Changing a nanobody against Lysinibacillus protein gp9

The target is protein gp9 from Lysinibacillus, possibly a single domain of it: MVKPIPLHLLIHTVVYHEYDPNSPFQDFYKAPVSIEFVRMEPSNKLITNSNGESVTSKATLFVDATFSNPIPSFIEKSKIVFEGKEYYVHVIDTLYTMINTPHHWELIL

The starting binder is a nanobody, numbered sequentially along its chain: EVQLVESGGGLVQTGDSLRLSCAASGSISSIELMAWFRQAPGKQRELVARVDDEGDALYADFAKVRFTISRDTAKQTVYLQMSSLRPEDTAVYYCAVWLDDDLYWGQGTQVTVSS

Predicted structure:
Amino acid sequence: MVKPIPLHLLIHTVVYHEYDPNSPFQDFYKAPVSIEFVRMEPSNKLITNSNGESVTSKATLFVDATFSNPIPSFIEKSKIVFEGKEYYVHVIDTLYTMINTPHHWELIL
Amino acid sequence: EVQLVESGGGLVQTGDSLRLSCAASGSISSIELMAWFRQAPGKQRELVARVDDEGDALYADFAKVRFTISRDTAKQTVYLQMSSLRPEDTAVYYCAVWLDDDLYWGQGTQVTVSS
């Protein structure tokens, strides 16, 4: 069973730019979306991205299915902006309730 | 068990104010967090505001200026004061409380804001 995120910690807002490799613009992103009631936690973990490359994670973004909004369909390589810094989504972990609905997401940045 | 009773909804006109109330009752220890959500037709439910057991409130951006959440710990009641109401505020408003790692929901109260 997935434990709830402590609700007092869901105090952040981030800007999510969905990766779009077919964008007619050089930046390869769709229009930005602000996601409220999330949690950015600093991180320093070695991870393997979808290309098999080792990278050091800079943060984990927690998004809660009940309290966070809006909740887009998360896509790897998307950009997260928080406090003026840019992060890129390496791994998306969806954690489910016992009835197989999303409880929250952990985006490894 | 926790039971939540919401009141204060109704039909109002643009620019009006409403105060929503939600009283929690039952076998209650310390309620960690009380909140208001809303759901407009065809849209996802969204958090409007929450207030913790120390009285600290957090608001969605759309609510920051026009709405005020508060709680009366002695009555285990949470309030939402809504001002300068607009048609886009039309929704079912739900009270929610976080207790013992569980989230409990009220039945909802309809707020309708006419032009």

All structures and outcomes here are computed predictions, and none has been measured in an experiment.

Mutant 1. Could L58Y, in the binder's CDR2, boost predicted affinity for the target? Result: No, it likely reduces binding. In the starting design, L58 rests against the target's hydrophobic I11 and F37. With tyrosine, the model cannot place the binder reliably, perhaps because the rigid ring fits this patch poorly. The starting design remains the current lead.

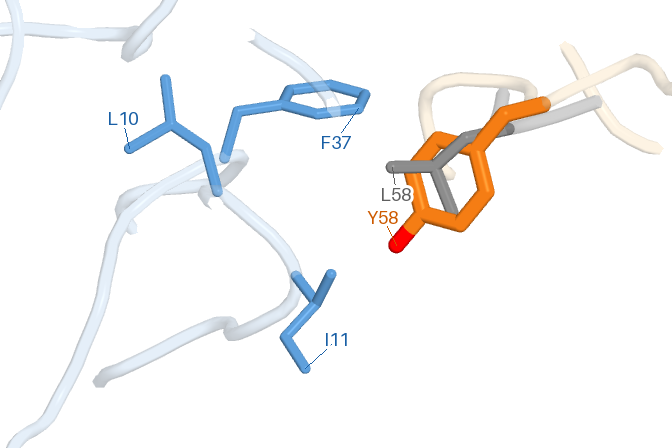
L58Y near target L10, I11 and F37, with the old side chain in gray, the new one in orange and target residues in blue. The close-ups each come from a single predicted structure, whose polar contacts are dashed; some don't hold up in repeat predictions, and the text doesn't count them.

Mutant 2. What does D56I/L58Y do to predicted binding strength? Result: It decreases. The binder's D56, also in CDR2, has no lasting target contact, and the mutant has no dependable pose. L58Y is unfavorable alone, so we learn only that adding isoleucine does not rescue it.

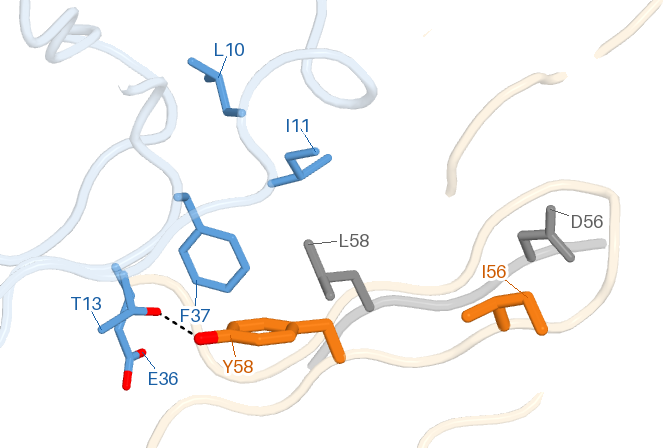
D56I/L58Y near target L10, I11, T13, E36 and F37.

Mutant 3. Does predicted binding get worse or better with L103M, in CDR3? Result: Worse, most likely. The binder's L103 lies against the ring of target F67. Methionine is also hydrophobic, though longer and more flexible, yet the binder's placement becomes uncertain, leaving no contacts to explain the loss.

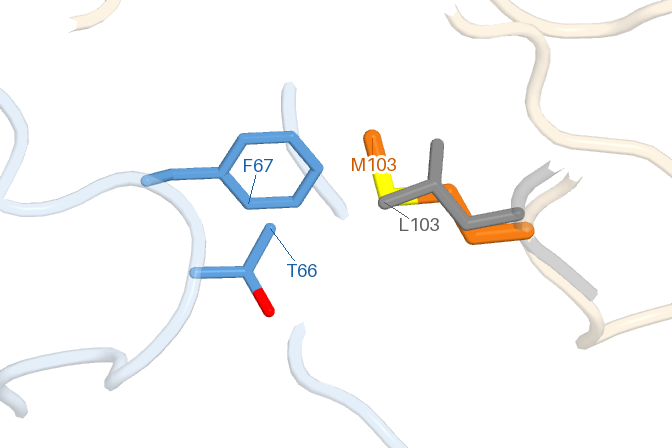
L103M beside target T66 and F67.

Mutant 4. Is the CDR3 mutant D102G predicted to bind more strongly than the current lead? Result: No, more weakly. The binder's D102 has no stable target contact to lose, but the mutant finds no convincing pose. Glycine may loosen the loop, although the contacts cannot show this.

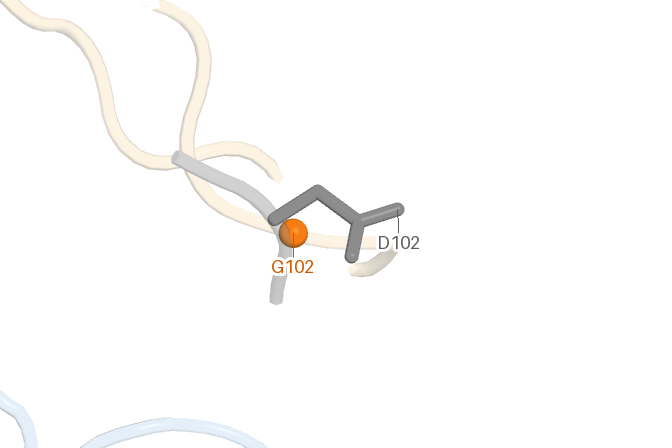
D102G, with no target residue close enough to be drawn.

Mutant 5. Could L103F improve predicted binding? Result: No, it likely reduces binding. A phenylalanine might stack on target F67, which leucine already touches, but no reliable complex emerges. In this design, neither larger hydrophobic side chain improves on leucine.

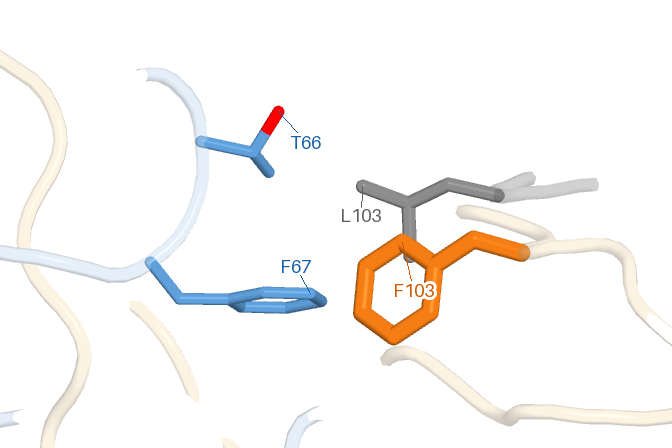
L103F beside target T66 and F67.

Mutant 6. How does W98E, in CDR3, affect predicted binding strength? Result: It increases, and this mutant becomes the current lead. Tryptophan packs against target L7 and F67. Glutamate instead lies against L7 and H8, hydrogen bonding to the backbone of both and making a further hydrogen bond to H8. A carboxylate accepts hydrogen bonds well, which plausibly suits this stretch.

The pose also shifts. Binder D102 gains a salt bridge to target K3, binder D101 meets target P6, and binder F37 trades target T66 for L7. Binder L47 and L58 lose target F67 and F37, respectively.

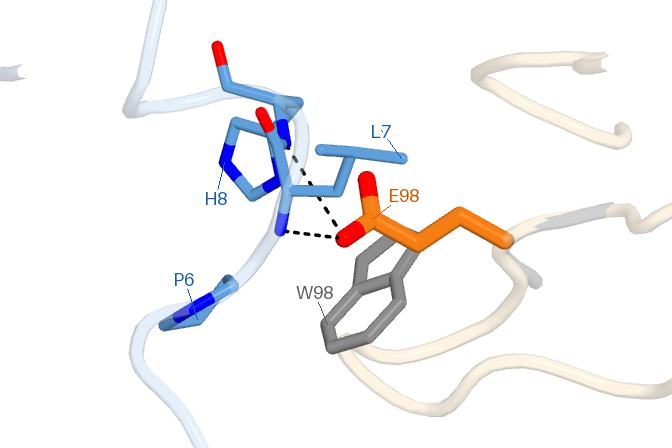
W98E beside target P6, L7 and H8, with the old binder laid onto the new pose.

Mutant 7. Is binding expected to get worse or better with L58V? Result: Worse, most likely. In the current lead, the binder's L58 packs against target I11. Valine is a carbon shorter and may not reach as well, though the pose is too uncertain to confirm that.

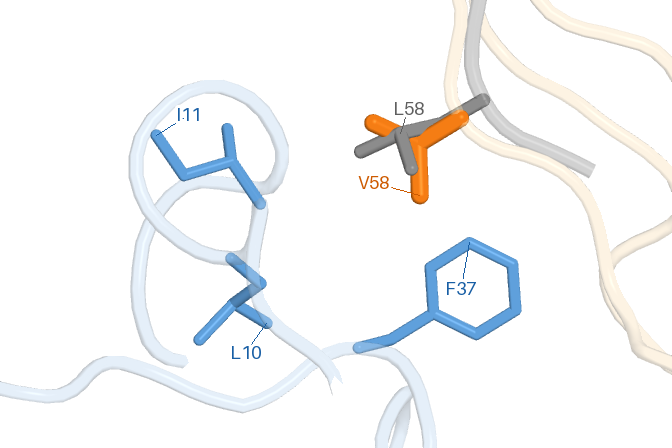
L58V near target L10, I11 and F37.

Mutant 8. With E98 in place, is the L58Y mutant a stronger predicted binder than the current lead? Result: No, much weaker. Replacing the leucine that touches target I11 again leaves the binder without a trustworthy placement. The shifted pose seems no more welcoming to tyrosine.

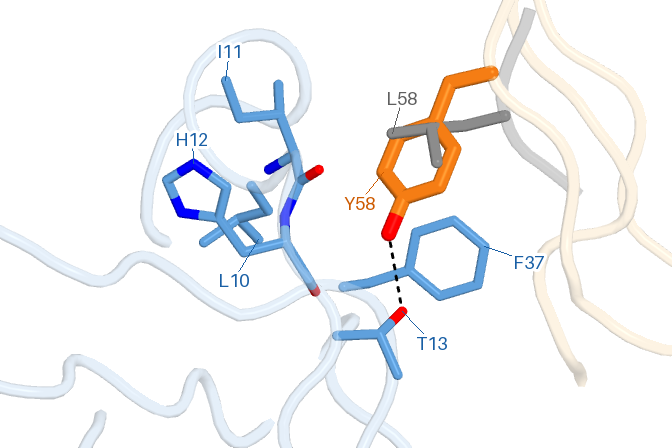
L58Y near target L10, I11, H12, T13 and F37.

Mutant 9. Could L58F raise predicted affinity? Result: No, it likely reduces binding sharply, and no clear pose forms. Phenylalanine lacks tyrosine's hydroxyl, so that group alone cannot be the trouble. With valine also unfavorable, the patch around target I11 appears to prefer leucine's size and shape.

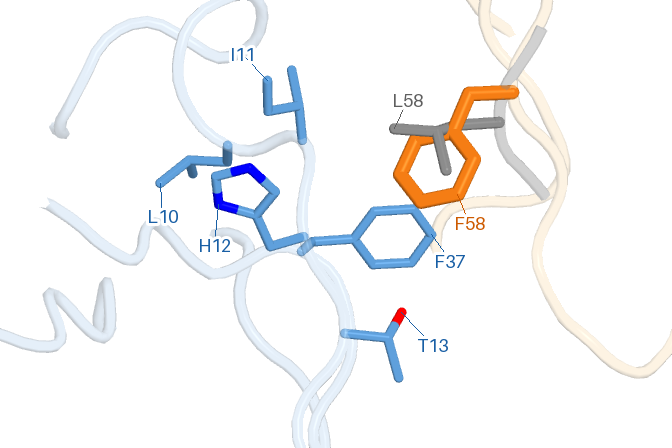
L58F near target L10, I11, H12, T13 and F37.

Mutant 10. What is the impact of E98D on predicted binding strength? Result: It falls steeply. Aspartate keeps the charge but is one methylene shorter, and the model no longer settles on a pose. The binder's E98 probably needs its length to hydrogen bond with target L7 and H8.

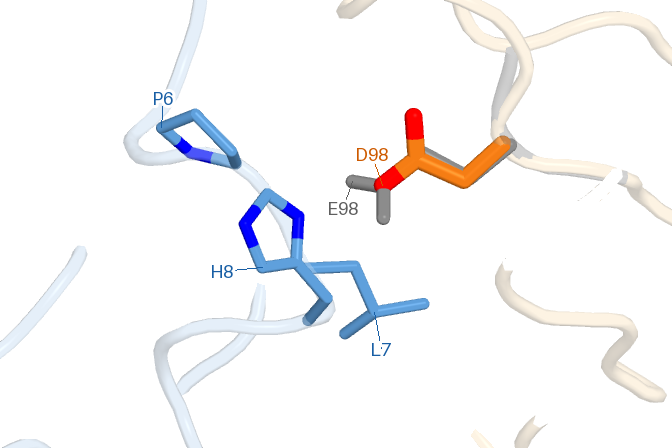
E98D near target P6, L7 and H8, with the mutant laid onto the earlier design's pose.

Mutant 11. Does predicted binding get worse or better with S30G/L103M? Result: Better, most likely, and both changes enter the current lead. Binder position 30, in CDR1, makes no steady contact before or after. M103 keeps leucine's contact with target F67 and adds L7, while binder F37 loses L7. Methionine's flexible reach may suit the shifted pose, unlike the pose it met in mutant 3, but the two changes arrive together and neither can take the credit.

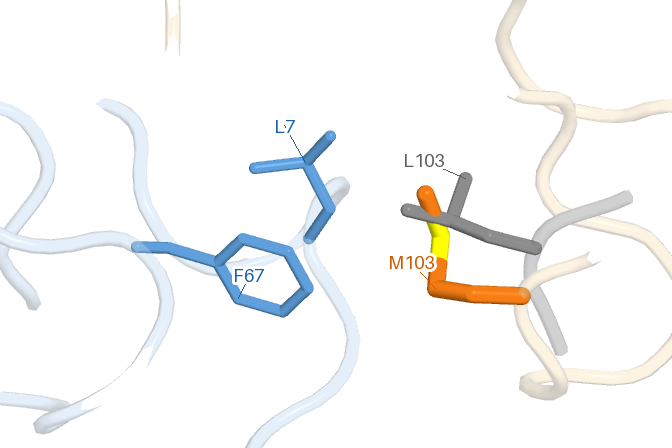
L103M beside target L7 and F67.

Mutant 12. On this background, is L58Y predicted to bind more strongly than the current lead? Result: No, far more weakly. The binder's L58 still sits against target I11, and tyrosine once more leaves the complex ill defined, consistent with a poor fit for rings here.

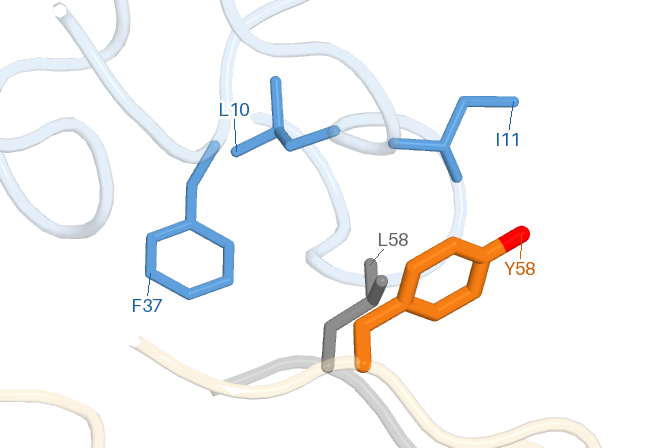
L58Y near target L10, I11 and F37.

Mutant 13. Could R50A, in CDR2, boost predicted affinity? Result: Yes, it likely boosts binding, making this the current lead. Arginine packs against target L7, which alanine only grazes. The pose shifts: binder L33 moves from target H8 to F67, binder F37 regains target T66, and binder Q44 hydrogen bonds to the backbone of target I71. Binder L58 leaves target I11, and binder E98 leaves target P6. Removing a long, charged side chain beside hydrophobic L7 may let the surfaces settle together better.

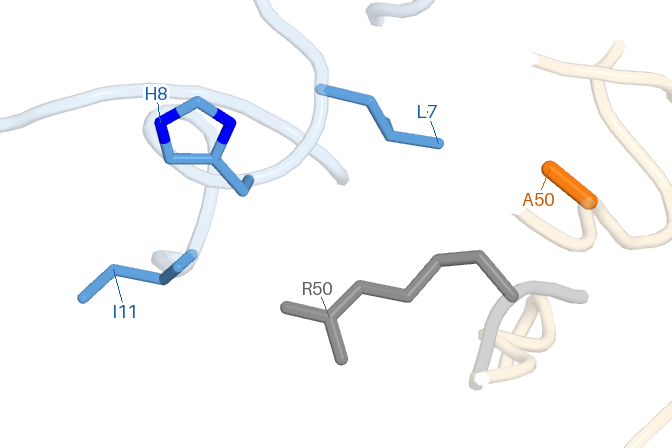
R50A near target L7, H8 and I11.

Mutant 14. How does Y59K/D101N affect predicted binding strength? Result: It decreases. Binder position 59, in CDR2, only brushes target F37 with either residue. In CDR3, N101 keeps aspartate's packing and backbone-to-backbone hydrogen bond with target K3. Binder L58, however, loses its contact with target F37. That loss, or the removal of a negative charge near K3, could be responsible.

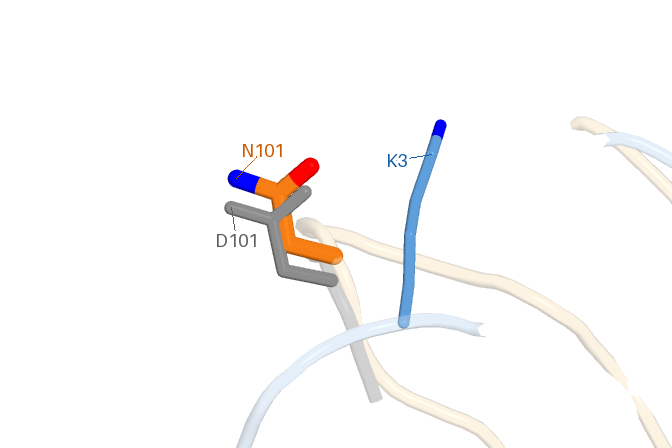
D101N beside target K3.

Mutant 15. Is binding expected to get worse or better with E32Q/D101K? Result: Worse, most likely. The binder's E32, in CDR1, forms a salt bridge with target K3, which glutamine reduces to a hydrogen bond. K101 loses aspartate's backbone hydrogen bond and packing with K3, and only skims target M1 and K3. Both changes make the binder more positive near a lysine, a plausible cost that cannot be divided between them.

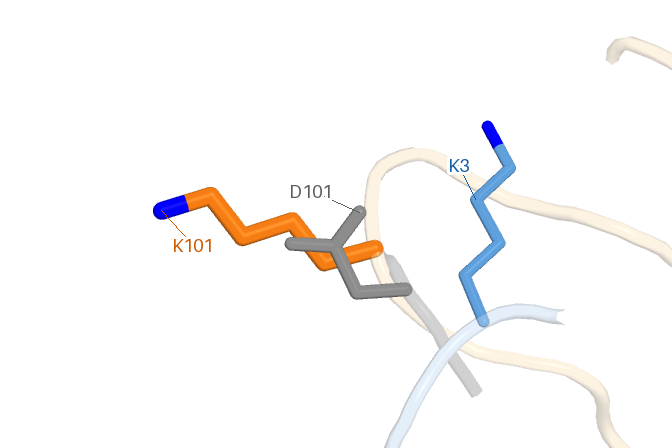
D101K near target K3.

Mutant 16. Is D102G now predicted to bind more strongly than the current lead? Result: Yes, more strongly, and it is carried forward. Aspartate has only a glancing contact with target V2, as glycine does with K3. Nearby, binder M103 gains packing on target T66 and F67, while binder D101 loses its hydrogen bond and packing with K3. Glycine may let the loop rearrange, helpful here but unhelpful on the background of mutant 4.

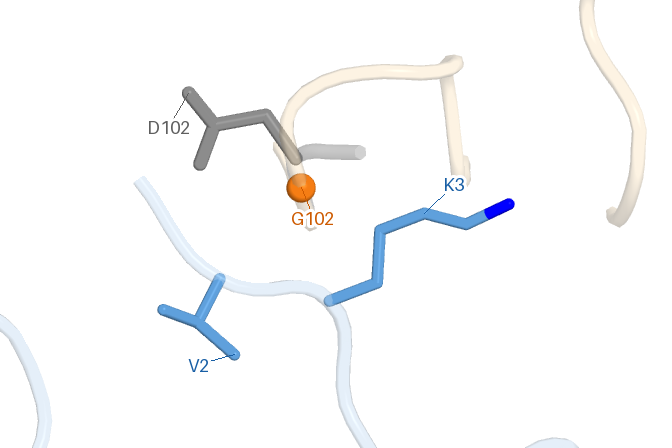
D102G near target V2 and K3.

Mutant 17. Could Y59R/D101Y improve predicted binding? Result: No, it likely reduces binding. With either residue, binder position 59 scarcely reaches target F37, and position 101 scarcely reaches target M1, V2 and K3. The contacts do not explain the drop.

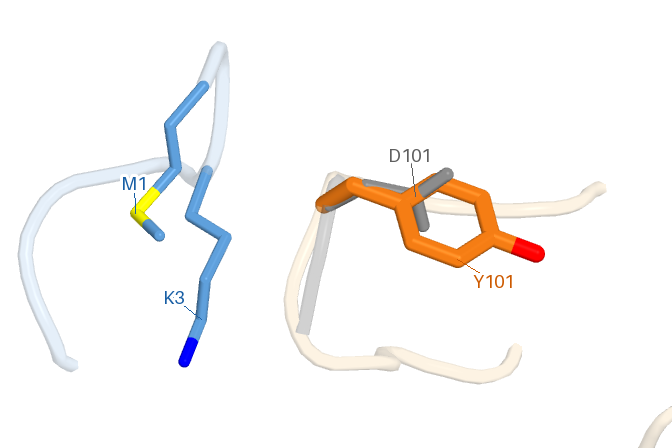
D101Y near target M1 and K3.

Mutant 18. What does D100N, in CDR3, do to predicted binding strength? Result: It stays about level, and the current lead is kept. Both side chains make only marginal contact with target K3, so this charge seems dispensable.

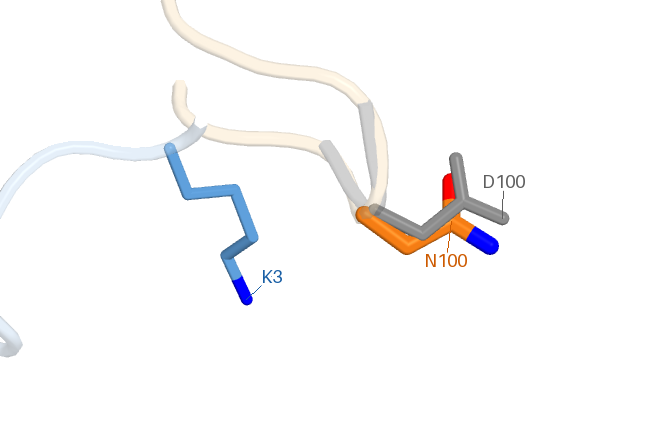
D100N near target K3.

Mutant 19. Does predicted binding get worse or better with E32V? Result: Much worse, most likely. Short, nonpolar valine cannot form the salt bridge to target K3 and makes no lasting target contact. Because the change comes alone, it supports the importance of that ion pair, which mutant 15 also removes.

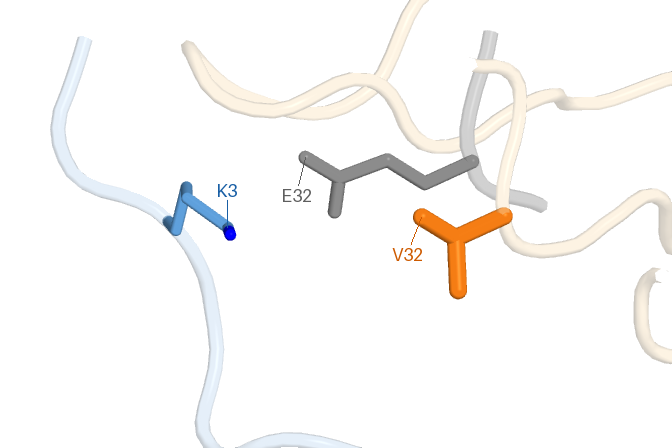
E32V near target K3.

The best design overall is mutant 16, carrying S30G/R50A/W98E/D102G/L103M. It is predicted to bind far better than the starting design, with a confidently modelled interface: EVQLVESGGGLVQTGDSLRLSCAASGSISGIELMAWFRQAPGKQRELVAAVDDEGDALYADFAKVRFTISRDTAKQTVYLQMSSLRPEDTAVYYCAVELDDGMYWGQGTQVTVSS

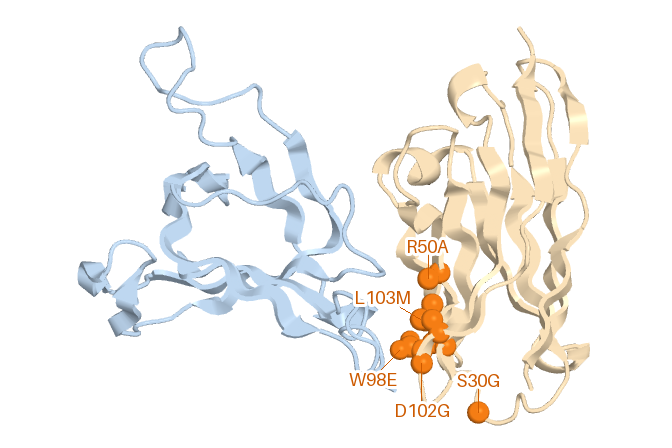
The final complex, with the target in pale blue, the binder in pale orange and side chains that differ from the start as orange spheres.

What does this target want? The predictions favor hydrophobic cover over target L7, F37, T66 and F67, supplied by binder L33, F37, L47, L58, A60, M103 and W105. They also favor glutamate at binder position 32, paired with target K3, and at 98, which in the final pose packs against K3. In the framework, binder Q44 and E46 hydrogen bond to target I71 and N69. Binder D61 makes a backbone hydrogen bond with target E36 despite their like charges. These three positions are never varied.

The predictions favor leucine at binder position 58 and a small alanine at 50. Methionine at 103 and glycine at 102 appear useful only after other changes have reshaped the pose, and the contribution of G30 is unresolved. The changes to avoid are a ring or valine at 58, shortening E98 to aspartate, and removing the charge of E32. Replacing D101 is also disfavored, though it is only ever tried alongside a second change.